The target was a MarR family protein from Paenibacillus sp. yr247, one of a widespread group of bacterial transcriptional regulators. Its binding site was mostly helical, a hydrophobic surface interspersed with charged side chains.

Target sequence: MKYGIDGIGTSHGDIIYALFKKPRLTMADISKGINKDKSTVTALVDKLVRLGYVTKERDKEDTRVVYVALTHKGSELKPIFESISKEMLDVFYLKNL

Starting binder, a 118-residue nanobody (VHH): QVQLVESGGGLVQAGGSLRLSCVVSGSIFGRYVVGWYRQAPGKQRELVAAILSSGRTIYVDSVKGRFTISKDNAKKTVYLQMNSLKPEDTADYFCNLLIFDEDFTSVWGQGTQVTVSS

All structures and binding outcomes here were computed, and none was checked by experiment. Numbering is sequential along each chain and follows no antibody scheme.

The starting design served as the first baseline. Its CDR3 reached target I8, I16, K47, L51 and Y53, while CDR1, CDR2 and the framework lay along the helical stretch from target H72 to E87.

## Mutant 1: F104→E

With F104→E introduced in CDR3, predicted affinity fell sharply. The phenylalanine had rested against target I16 and Y53, with a backbone hydrogen bond to Y53, whereas the mutant could not be placed reliably. Burying a carboxylate among these side chains was probably costly.

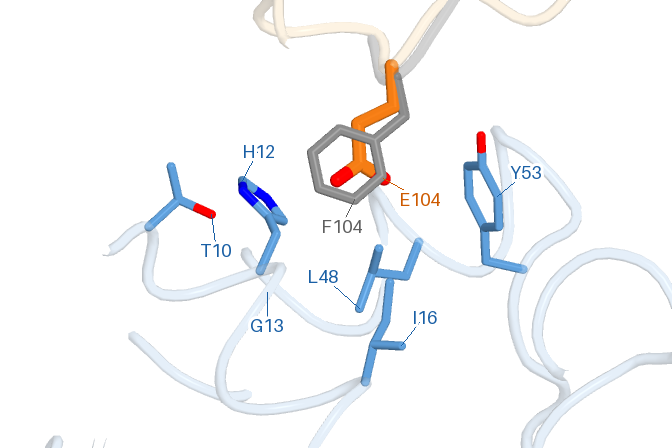
F104→E overlaid on the baseline pose, with the old side chain gray, the new one orange and target residues, including H12, I16 and Y53, blue. Here and below, any dashes link polar atoms that lie close in one sampled model; a bond that most other predictions lack is treated as absent in the text.

## Mutant 2: L52→K

L52→K in the binder's CDR2 weakened predicted binding. Leucine had made a hydrophobic contact with target I84, and no dependable complex emerged with lysine, whose charged tip was presumably a poor partner for isoleucine.

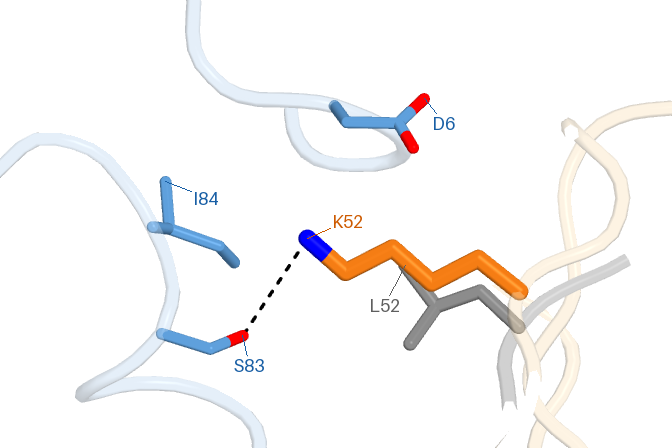
L52→K beside target D6, S83 and I84.

## Mutant 3: L98→D

Against the baseline, the CDR3 mutant L98→D lost on predicted affinity. Leucine had only grazed target Y53 and L77, yet aspartate left the binding mode uncertain. Even a lightly contacting position may be too sheltered from water to accept a charge.

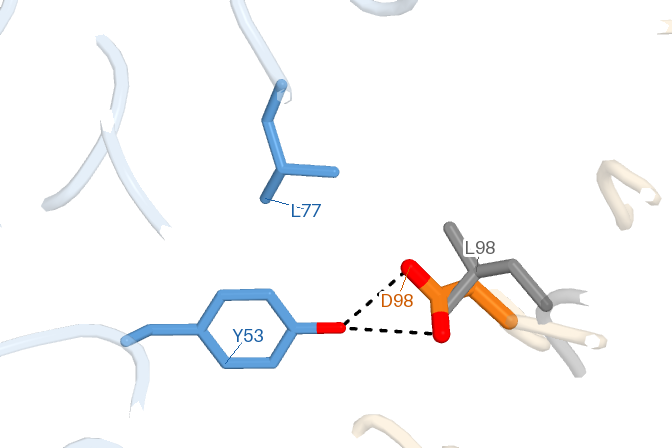
L98→D with target Y53 and L77.

## Mutant 4: F100→K

Compared with the baseline, the binder carrying F100→K showed a large loss of predicted affinity. This CDR3 ring had leaned on target I8, and the lysine mutant found no convincing fit. A flexible, charged chain likely could not replace the broad nonpolar face.

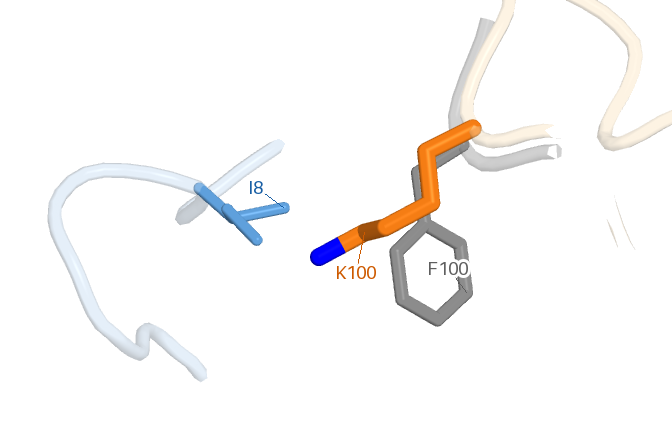
F100→K overlaid on the baseline pose near target I8.

## Mutant 5: L98→W

With L98→W in place, modelled affinity fell. Leucine's light touch on target Y53 and L77 gave way to an unreliable pose. Since tryptophan is largely hydrophobic, the loss suggested that size or shape mattered here as well as polarity.

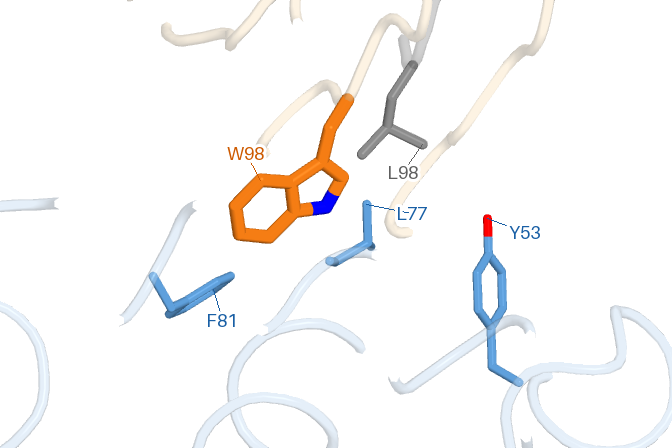
L98→W among target Y53, L77 and F81.

## Mutant 6: L52→Y

The substitution L52→Y weakened computed binding. Where leucine had met target I84, tyrosine gave no trustworthy arrangement. Together with the lysine result, this pointed to a preference for a compact, nonpolar side chain.

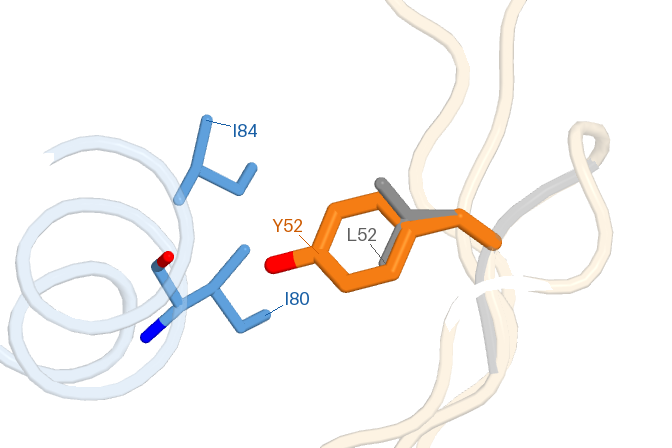
L52→Y overlaid on the baseline pose beside target I80 and I84.

## Mutant 7: F104→L

Against the baseline, F104→L roughly tied on predicted affinity and was not adopted. Leucine kept both the packing and the backbone hydrogen bond with target Y53, and touched H12 in place of I16. An aromatic ring was apparently dispensable if the replacement was hydrophobic and long enough.

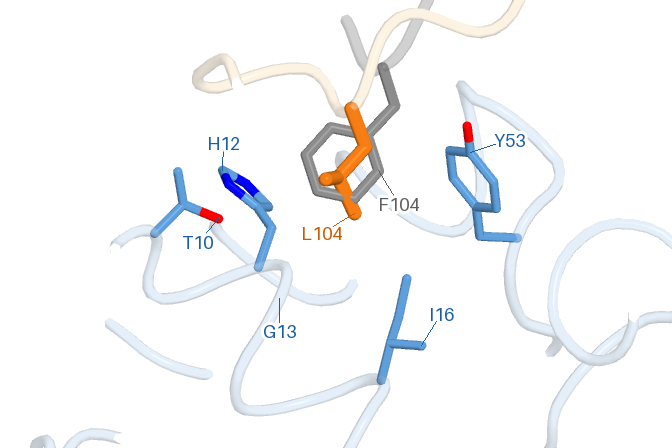
F104→L with target H12, I16 and Y53.

## Mutant 8: F104→V

Relative to the baseline, the binder carrying F104→V showed a steep drop in expected affinity. No credible pose preserved the contacts with target I16 and Y53. Valine is shorter than leucine and branches closer to the backbone, so it probably lacked the necessary reach.

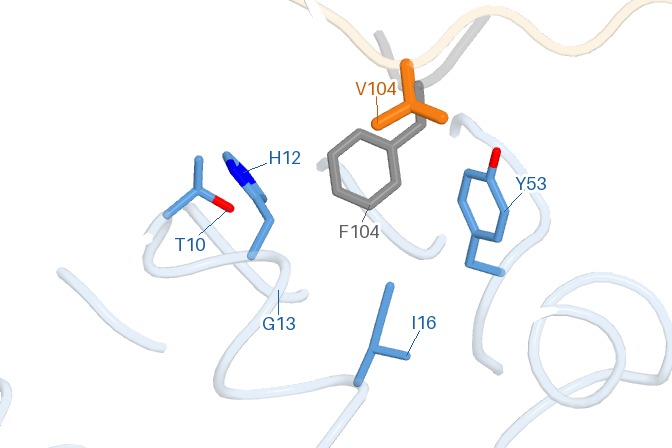
F104→V overlaid on the baseline pose near target H12, I16 and Y53.

## Mutant 9: I58→V

With I58→V introduced in CDR2, predicted affinity rose. Isoleucine had lain against target I80 and S83, while valine met P79 instead. Removing a methyl group may have let the binder settle differently on the helix, although the contacts alone did not explain the gain. This mutant became the baseline.

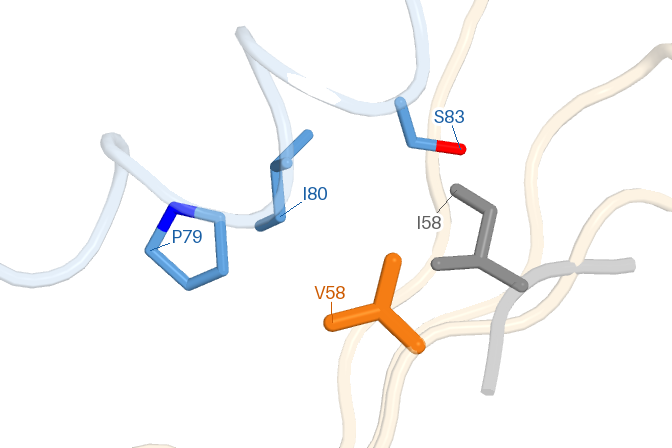
I58→V beside target P79, I80 and S83.

## Mutant 10: F104→D

F104→D greatly weakened predicted binding. In the new baseline, the ring nestled among target H12, I16, L48 and Y53, but with aspartate the complex was poorly defined. As with glutamate, a charge in this largely nonpolar pocket was the likely problem.

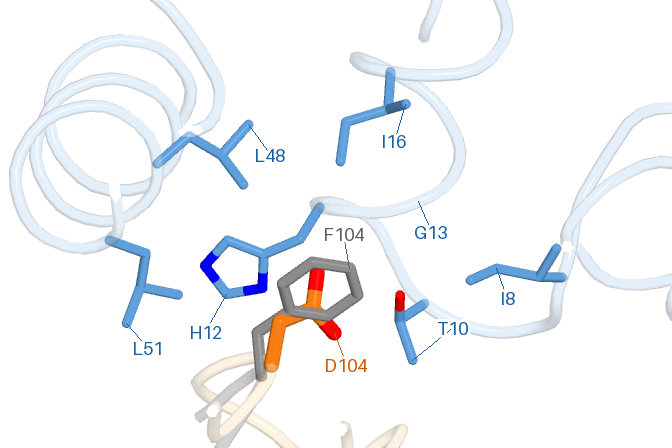
F104→D overlaid on the baseline pose among target H12, I16, L48 and L51.

## Mutant 11: S106→D

Against the baseline, the CDR3 mutant S106→D won on predicted affinity by a wide margin. Serine had merely brushed target L51 and Y53. Aspartate pressed against both, hydrogen-bonded to Y53 and formed a salt bridge with target K73. Here the carboxylate had polar partners, which plausibly outweighed the loss of a hydrogen bond from binder R31 to the backbone of target I8. The baseline now carried both V58 and D106.

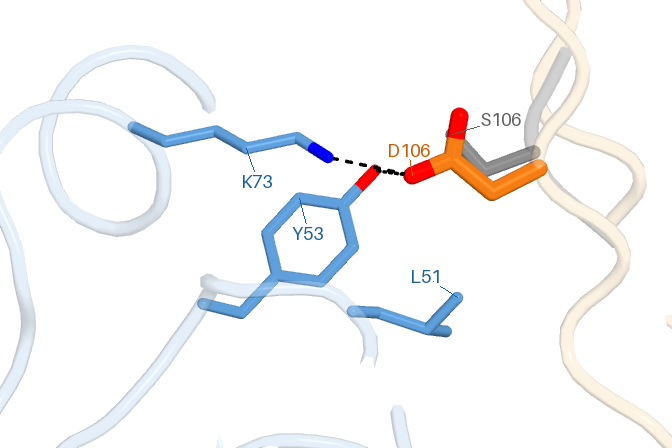
S106→D with target L51, Y53 and K73.

## Mutant 12: F104→Q

Compared with this baseline, the binder carrying F104→Q showed a large loss of modelled affinity. Phenylalanine had been surrounded by target H12, G13, I16, L48 and Y53, whereas glutamine yielded no reliable placement. The pocket thus seemed to disfavor polar groups even without a charge.

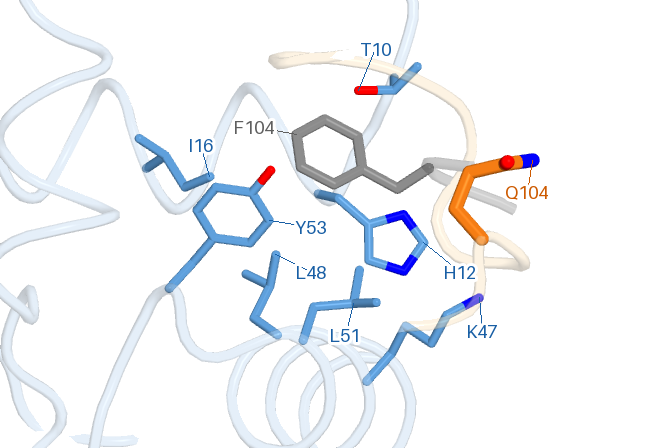
F104→Q overlaid on the baseline pose among target H12, I16, L48 and Y53.

## Mutant 13: L98→F

With L98→F introduced, computed affinity fell steeply. The ring kept leucine's contact with target L77 and added Y53. Elsewhere, binder R31 regained its hydrogen bond to the target I8 backbone, and binder R56 touched target S83. However, binder R31, L47 and S54 lost their packing against target I84, E76 and E87, respectively. The extra bulk may have shifted the binder along the helix, consistent with the tryptophan result.

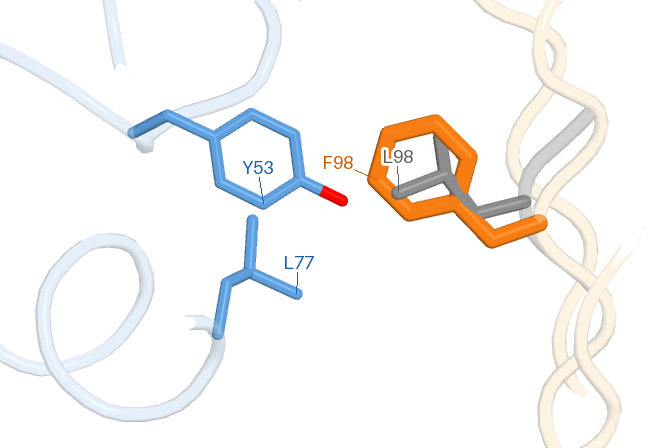
L98→F beside target Y53 and L77.

## Mutant 14: F104→V with V58 and D106

F104→V, repeated on the current baseline, again greatly weakened predicted binding. Valine touched target H12 and L51 but missed G13, I16, L48 and Y53. Binder F100 moved from target I84 to I16, binder R31 also left I84, and binder E102 lost its backbone hydrogen bond with target H12. A new salt bridge from binder D103 to target K47 did not compensate. CDR3 appeared to rearrange around an underfilled pocket.

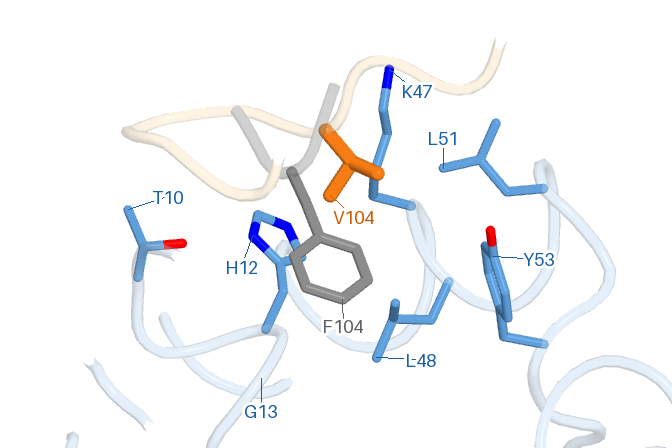
F104→V with target H12, L48, L51 and Y53.

## Mutant 15: V58→I

Against the baseline, the reversion V58→I about tied on predicted affinity. Isoleucine kept valine's contact with target P79 and added I80 and S83, while binder S54 lost its packing against target E87. Valine stayed, but its earlier advantage was not apparent with D106 present.

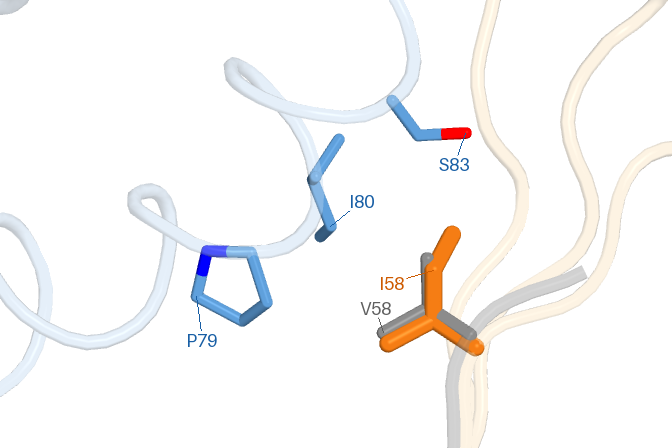
V58→I beside target P79, I80 and S83.

## Mutant 16: F100→S

Relative to the baseline, the binder carrying F100→S showed a large loss of expected affinity. The ring had by now settled against target F81 and I84, and the serine mutant had no well-defined pose. A small polar side chain probably left that hydrophobic patch uncovered.

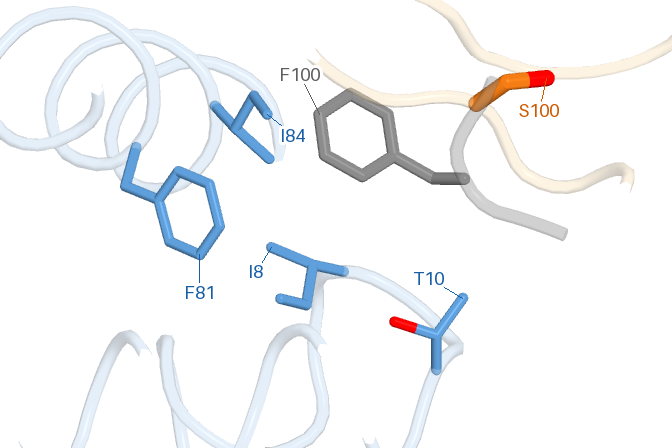
F100→S overlaid on the baseline pose near target I8, T10, F81 and I84.

## Mutant 17: F100→Y

With F100→Y introduced, predicted affinity held about steady, and the baseline was kept. Tyrosine retained target I84, exchanged F81 for I8 and made a backbone hydrogen bond with T10. Binder F104 gained contact with target F81 and a backbone hydrogen bond with K47, and binder R56 replaced binder L52 against target S83. Binder R31 and L47 lost their packing against target I84 and E76. Unlike lysine or serine, tyrosine preserved the ring, which likely explained the tolerance.

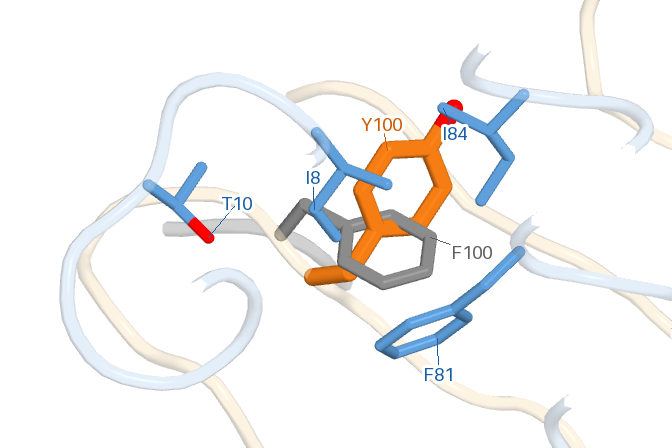
F100→Y with target I8, T10, F81 and I84.

## What the predictions favored

The best design combined I58→V and S106→D. It had a confidently modelled interface and was predicted to bind far better than the start.

Final sequence: QVQLVESGGGLVQAGGSLRLSCVVSGSIFGRYVVGWYRQAPGKQRELVAAILSSGRTVYVDSVKGRFTISKDNAKKTVYLQMNSLKPEDTADYFCNLLIFDEDFTDVWGQGTQVTVSS

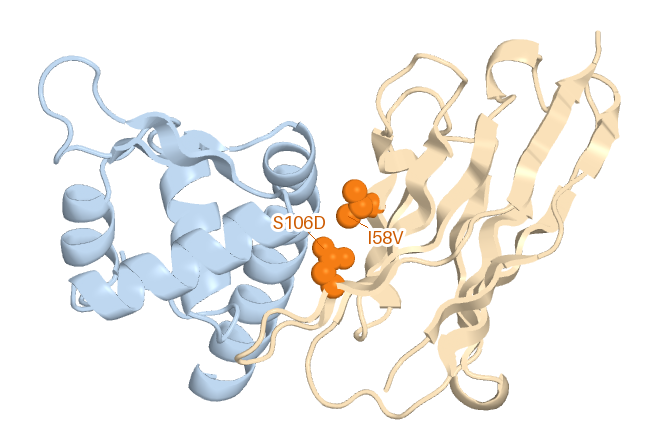
The final complex, with the target pale blue, the binder pale orange and the side chains from I58→V and S106→D as orange spheres.

The predictions favored a CDR3 with hydrophobic anchors and a well-partnered charge. Binder position 104 needed a sizeable nonpolar side chain in the pocket around target H12, I16, L48 and Y53: phenylalanine, or leucine as tested on the starting design. Binder position 100 favored phenylalanine or tyrosine against target I84. Aspartate at binder position 106, paired with target Y53 and K73, gave the largest predicted gain.

Along the helix, leucine was preferred at binder positions 52 and 98, facing target I84 and L77, while binder position 58 accepted valine or isoleucine once D106 was present. The models argued against charged or aromatic replacements at binder positions 52 and 98, lysine or serine at 100, and short or polar side chains at 104.